The target was an excisionase-family DNA binding domain-containing protein from Hyphomicrobiales.

Target sequence: MDSAVRDALIKDLTVSVETAGKAFGIGRNAAYAACANLQIPSVRIGGRIVVPTAPLRKMLGIDVGAQ

Starting binder: SKISETNLRIYIEIAEDYLEENPGAKPEDGLRFVKRVFFAAYFHDDGDGDDEDDDDDEAALLAAMDEDALEEYEELLEYVREFLEEYEARKAAS

The two are predicted to dock like this:
Amino acid sequence: MDSAVRDALIKDLTVSVETAGKAFGIGRNAAYAACANLQIPSVRIGGRIVVPTAPLRKMLGIDVGAQ
Amino acid sequence: SKISETNLRIYIEIAEDYLEENPGAKPEDGLRFVKRVFFAAYFHDDGDGDDEDDDDDEAALLAAMDEDALEEYEELLEYVREFLEEYEARKAAS
Repeated sequence: MDSAVRDALIKDLTVSVETAGKAFGIGRNAAYAACANLQIPSVRIGGRIVVPTAPLRKMLGIDVGAQ
Repeated sequence: SKISETNLRIYIEIAEDYLEENPGAKPEDGLRFVKRVFFAAYFHDDGDGDDEDDDDDEAALLAAMDEDALEEYEELLEYVREFLEEYEARKAAS
């Protein structure tokens, strides 16, 4: 995983669908499809899809709270 | 209702996970975290808006939101508060 993507997942409360896709190693269209079928947890607001980072960290094993 | 079931499930999961990952946290801390995620999503903030003074910032953030978003926010708070009260009751009972 790109260090910039990992930093975003740690530092930011939300990321774009494209950034979430990079974290899973999938392309833009696949990431949007995964959000649509709820495989990537995402919220819809103002006509946009935005991905909260807290559940992404849990899915990717980045969460240090698992200790 | 203004909040979708899909969005609500995500915010509820965020609140629950917060309390699980922060055992000393109180329900109001989980609610505060959900509020921060909601505002980050609405304004699409990529982390530059790391605001430490939530009370003053909340009033300004709410003033910048349209009516539909405000109704969604109010419904979100009602459901999340109810969930957190039930979560604490279940935790105490187990």

Every structure and binding outcome here came from computation, and none was measured.

## Mutant 1: G47A

We began with G47A, at a binder loop glycine that only grazed the target's Asp12. The swap was predicted to weaken binding. Alanine found no steady partner, and the binder's Phe33 lost contact with target Ala54. Perhaps the loop needed glycine's flexibility. The starting design remained our reference, the best so far.

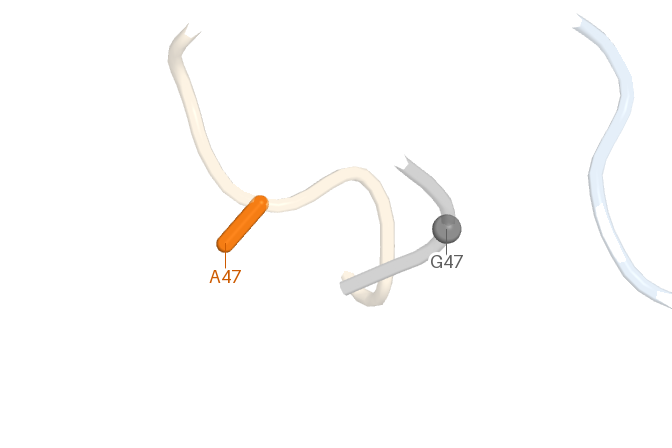
G47A, with the old binder overlaid on the new pose, the old side chain gray and the new orange; target residues, otherwise blue, are too distant to appear. Here and below, any dashes link polar atoms that lie close in one sampled model; the text goes by what most predictions agree on, which may be fewer bonds.

## Mutant 2: E21Q/A41I

Next came E21Q/A41I. In the binder's first helix, Glu21 brushed target Lys58; in its second, Ala41 rested on target Val50 and made a backbone hydrogen bond to Arg48. This pair ranked lower. Isoleucine kept those contacts and added target Thr14, Val43 and Ile45, but binder Val37 left target Pro52. The extra bulk may have shifted the helix, though neither swap was tested alone.

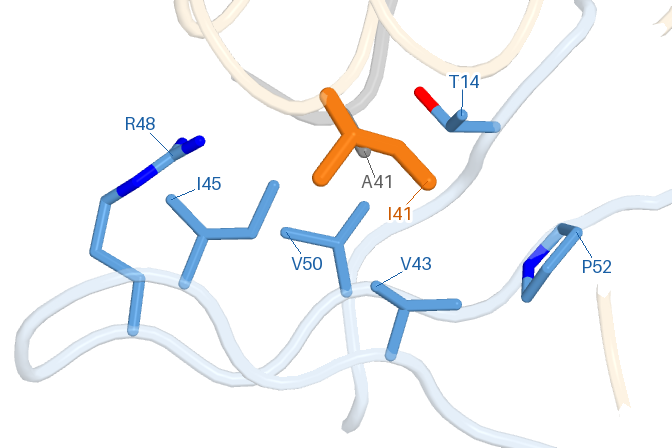
A41I among target Thr14, Val43, Ile45, Arg48, Val50 and Pro52.

## Mutant 3: D17Y

D17Y replaced a first-helix aspartate that formed a salt bridge with target Lys58. Predicted binding was essentially unchanged. Tyrosine lay against target Pro55 and Lys58, so new packing may have offset the lost charge pair. We kept the reference.

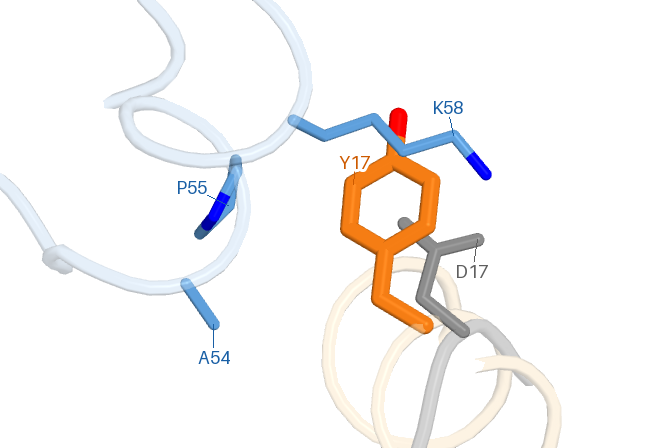
D17Y beside target Ala54, Pro55 and Lys58.

## Mutant 4: E20D/R36F

E20D/R36F changed the binder's Glu20, which had no steady partner, and Arg36, which skimmed target Leu13. It was computed to be strongly unfavorable. No reliable complex emerged, so contacts could not tell us why.

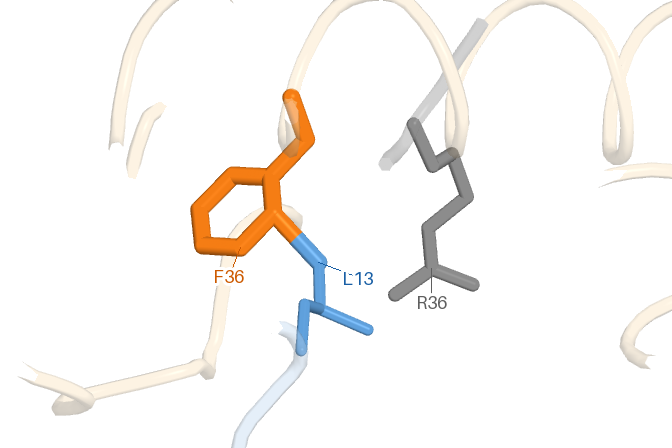
R36F with target Leu13.

## Mutant 5: I14V/V37Y

With I14V/V37Y, both helices changed where they met target Pro52. The binder's Ile14 and Val37 each touched that ring, and Ile14 also reached target Pro55. The mutant ranked far lower and could not be placed with confidence. Tyrosine may have been too large for valine's space, but we could not separate the swaps.

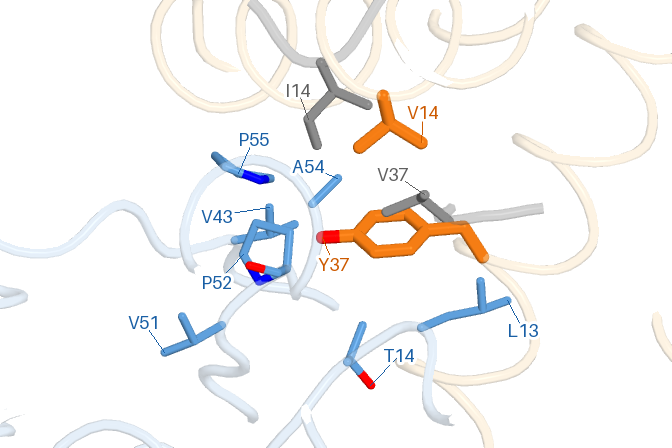
I14V and V37Y near target Leu13, Val43, Pro52 and Pro55.

## Mutant 6: F33Y/A40P

F33Y/A40P altered the binder's second helix, where Phe33 lay against target Leu13 and Ala54, and Ala40 against that same leucine. These swaps were expected to hurt badly. The binding arrangement became uncertain. Proline was the natural suspect, since it lacks the backbone hydrogen that helps hold a helix together.

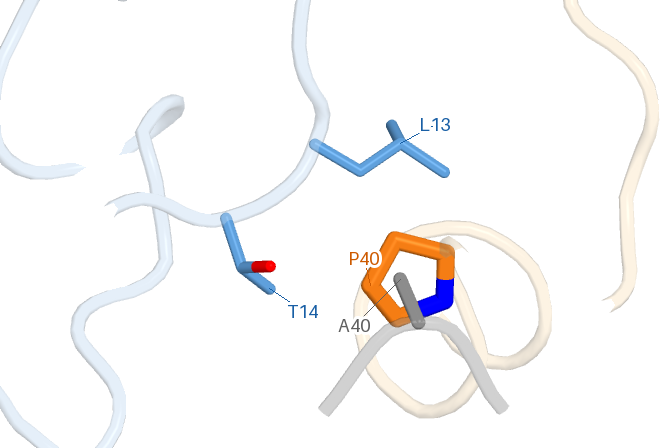
A40P, overlaid on the earlier design's pose, with target Leu13 and Thr14.

## Mutant 7: I10V/F33Y

I10V/F33Y paired the same tyrosine swap with a trim of binder Ile10, which touched target Pro41 and Val43 from the first helix. The pair was predicted to strengthen binding and became the reference. Val10 kept both partners, Tyr33 held target Leu13 but lost Ala54, and binder His44 gained target Thr14. Neither swap could claim the credit alone, but the result pointed further toward proline as the previous mutant's problem.

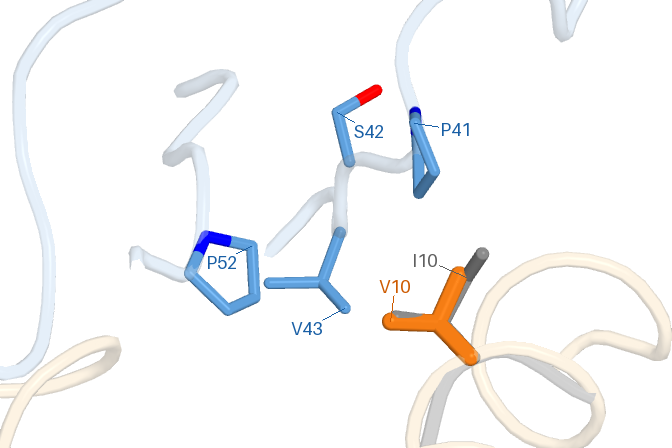
I10V with target Pro41, Ser42, Val43 and Pro52.

## Mutant 8: D17V

D17V took us back to the binder aspartate paired with target Lys58. This single swap was computed to be favorable and joined the reference. Valine packed against target Ala54 and Lys58. Along the helix, binder Val10 added target Ser42 and Pro52, and binder Glu13 reached target Pro55, although contacts elsewhere with target Leu13 and Thr14 lapsed. A compact nonpolar group apparently suited this patch better than a salt bridge did.

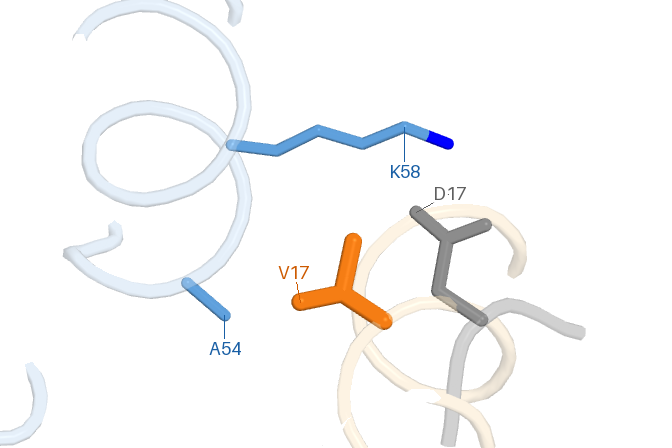
D17V next to target Ala54 and Lys58.

## Mutant 9: V17Y/D48E

V17Y/D48E replaced that valine, on target Ala54 and Lys58, and a loop aspartate that lightly touched target Lys11 and Leu13. The combination was predicted to be very damaging. Tyrosine added target Pro55, but binder Glu13 lost it, and binder Tyr33 lost a hydrogen bond to target Arg57. The ring may have undone valine's close fit, with the loop swap possibly contributing.

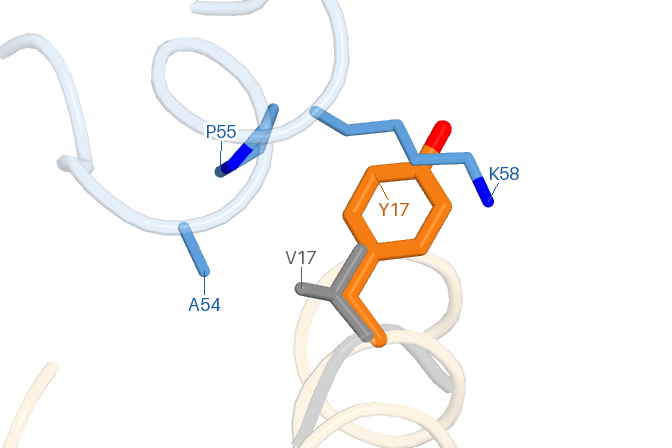
V17Y against target Ala54, Pro55 and Lys58.

## Mutant 10: H44Q

In the binder's loop, H44Q exchanged a histidine that now touched and hydrogen-bonded to target Arg48. It was predicted to be tolerated, with no gain, so the reference stood. Glutamine kept the packing without the hydrogen bond, suggesting that this bond mattered little.

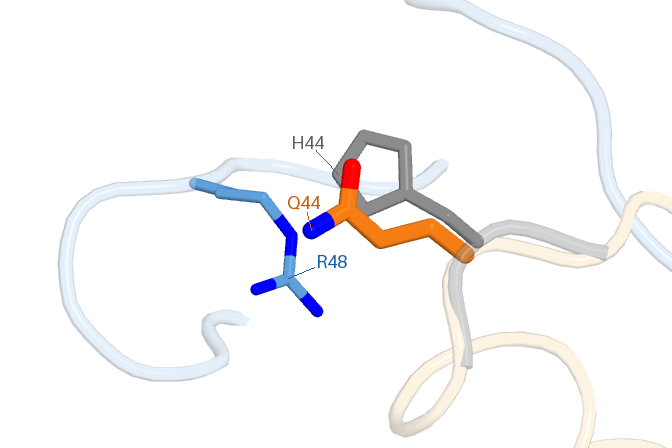
H44Q beside target Arg48.

## Mutant 11: F38I

F38I removed a second-helix ring that rested on target Ile45. Binding was predicted to weaken sharply. The new side chain hardly reached Ile45, and binder Ala41 shifted from target Val50 onto Ile45. Being nonpolar was apparently not enough; the ring's reach and flat face probably mattered.

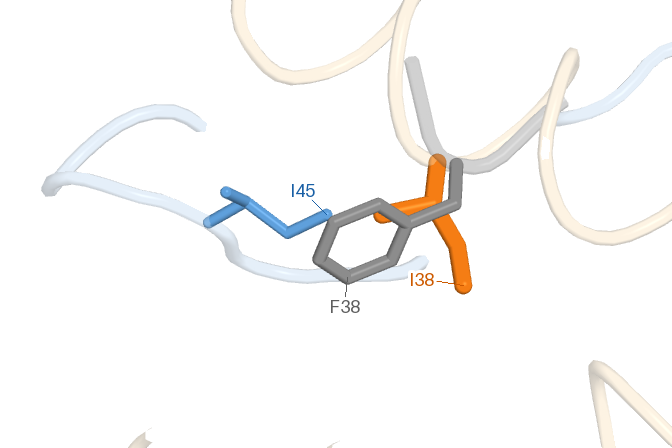
F38I with target Ile45.

## Mutant 12: I14S/F38Y

I14S/F38Y changed that same ring on target Ile45, along with the binder isoleucine on target Pro52 and Pro55. It was predicted to be advantageous, and both swaps entered the reference. Tyr38 stayed on Ile45, while Ser14 only skimmed target Pro52, Ala54 and Pro55. Binder Tyr33 regained target Ala54 and lost its bond to Arg57. These contacts did not readily explain the gain or reveal which swap supplied it.

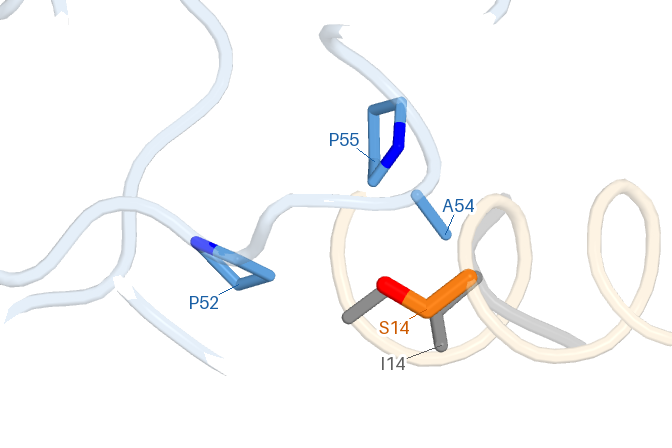
I14S near target Pro52, Ala54 and Pro55.

## Mutant 13: N7W/G47N

Then came N7W/G47N. The binder's first-helix Asn7 touched target Val43 and hydrogen-bonded to the backbone of Arg44, while binder Gly47 brushed target Lys11, Asp12 and Leu13. The pair was computed to be unfavorable. Tryptophan packed against Val43 and Arg44 without that bond, and Asn47 had no lasting contact. Losing either the bond or glycine's flexibility could have been responsible.

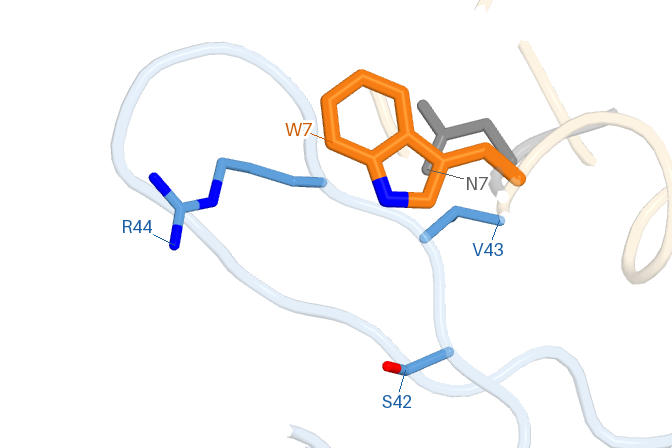
N7W alongside target Ser42, Val43 and Arg44.

## Mutant 14: Y18F/H44Q

Y18F/H44Q combined a swap at binder Tyr18, which lacked a steady target partner, with the earlier change opposite target Arg48. It ranked about level with the reference and was not kept. Phe18 also stayed clear of the target, and the lost hydrogen bond to Arg48 again seemed dispensable.

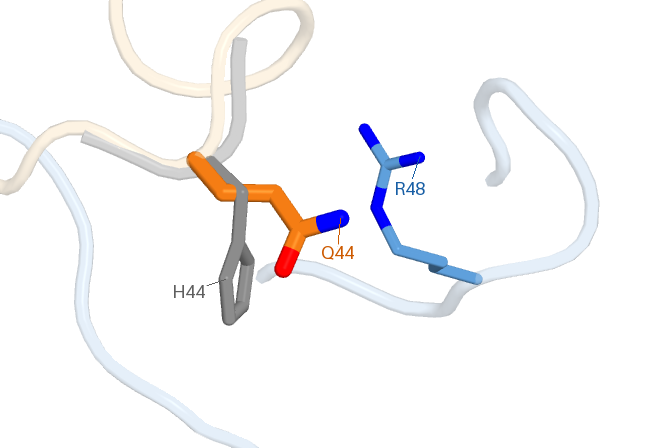
H44Q and target Arg48 in the double mutant.

## Mutant 15: D46Q/E88M

D46Q/E88M involved binder Glu88, off the interface in the fourth helix, and the loop's Asp46, which hydrogen-bonded to target Leu13 and Thr14 close to the like-charged Asp12. The computed effect was neutral, leaving the reference in place. Glutamine removed the charge conflict but lost the bonds to Thr14, changes that may have cancelled. Met88 made no steady contact.

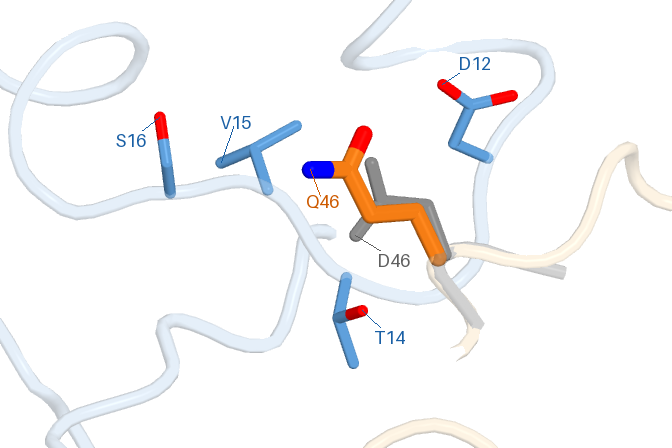
D46Q among target Asp12, Thr14, Val15 and Ser16.

## Mutant 16: Y11A/E21Q

Y11A/E21Q fell in the binder's first helix. Tyr11 leaned on target Val43, and Glu21 by now formed a salt bridge with target Arg57 and touched Val64. The mutant was expected to hurt binding severely. Ala11 lost touch with the target, while Gln21 retained only a hydrogen bond to Arg57. Lost aromatic packing, lost charge pairing or both could explain the drop.

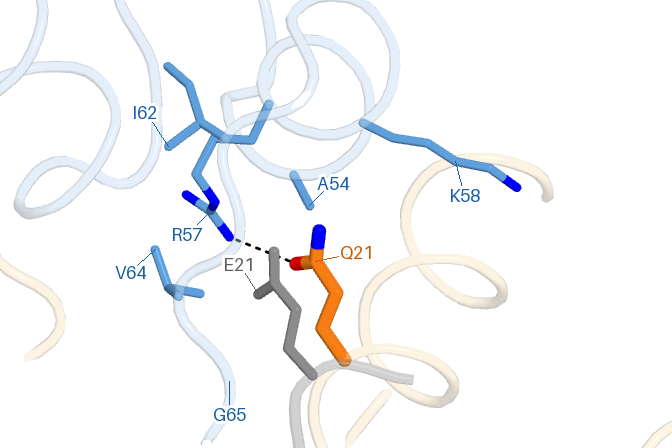
E21Q with target residues including Arg57, Lys58 and Val64.

## Mutant 17: V37D

V37D put aspartate where the binder's second-helix valine met target Pro52. It ranked far below the reference. No trustworthy pose was found, but burying a charge against a nonpolar ring would probably be costly.

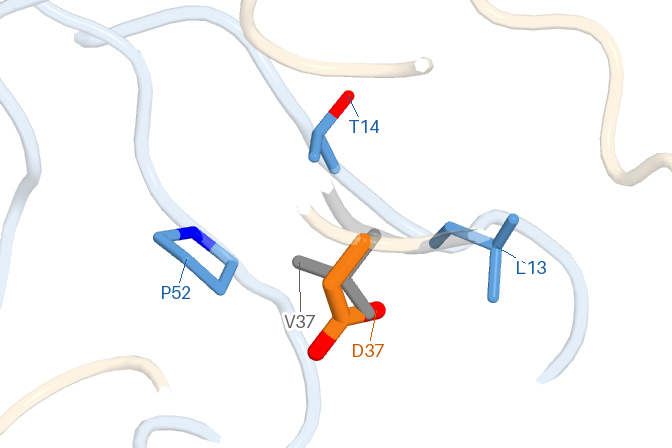
V37D, overlaid on the earlier design's pose, with target Leu13, Thr14 and Pro52.

## Mutant 18: V17M/Y38W

V17M/Y38W enlarged binder Val17, on target Ala54 and Lys58, and binder Tyr38, on target Ile45. Together they were computed to be highly unfavorable. Both new residues kept the same partners, so the contacts offered no explanation, though excess bulk was one possibility.

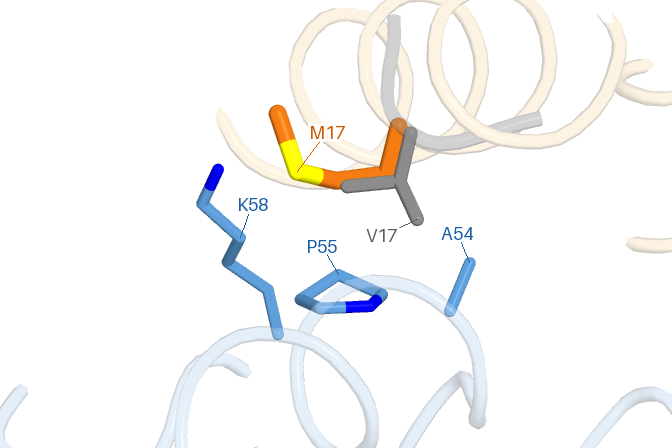
V17M beside target Ala54, Pro55 and Lys58.

## What the predictions favored

The best design was mutant 12, carrying I10V/I14S/D17V/F33Y/F38Y. It ranked far higher than the start, with a confidently predicted interface.

Final binder: SKISETNLRVYIESAEVYLEENPGAKPEDGLRYVKRVYFAAYFHDDGDGDDEDDDDDEAALLAAMDEDALEEYEELLEYVREFLEEYEARKAAS

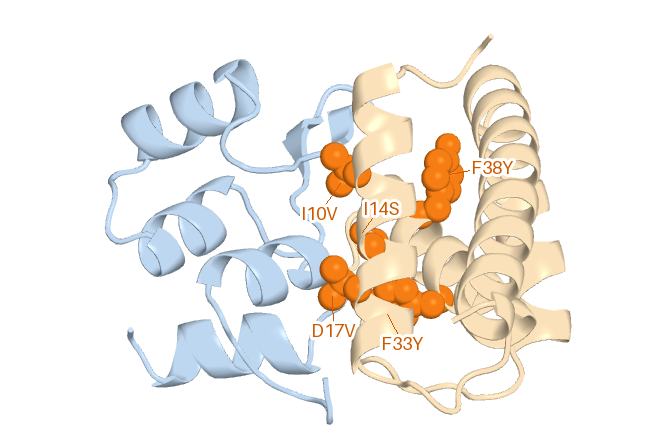
The final complex, with the target pale blue, the binder pale orange and side chains that differ from the start as orange spheres.

So what did this target want? The predictions favored two helices covering its nonpolar surface with closely sized side chains. On the binder's first helix, Val10 and Tyr11 covered target Val43, and a small serine was acceptable at 14. The clearest gain was compact valine at 17, against target Ala54 and Lys58. Polar contacts flanked these: binder Asn7 bonded to the backbone of target Arg44, while binder Glu20 and Glu21 paired with target Lys58 and Arg57.

On the second helix, the predictions favored valine at 37 against target Pro52, and phenylalanine or tyrosine at 38, joining binder Tyr42 on target Ile45. Binder Tyr33 and Ala40 covered target Leu13, and binder Ala41 met target Val50. The loop tolerated glutamine at 44 or 46 but fared best with glycine at 47.

The predictions argued directly against aspartate at 37, isoleucine at 38 and alanine at 47. Paired swaps gave less certain warnings against proline at 40, stripping Tyr11 or the charge of Glu21, and bulky replacements at 7, 17, 36, 37, 38 or 41. Touching more of the target did not by itself improve predicted binding.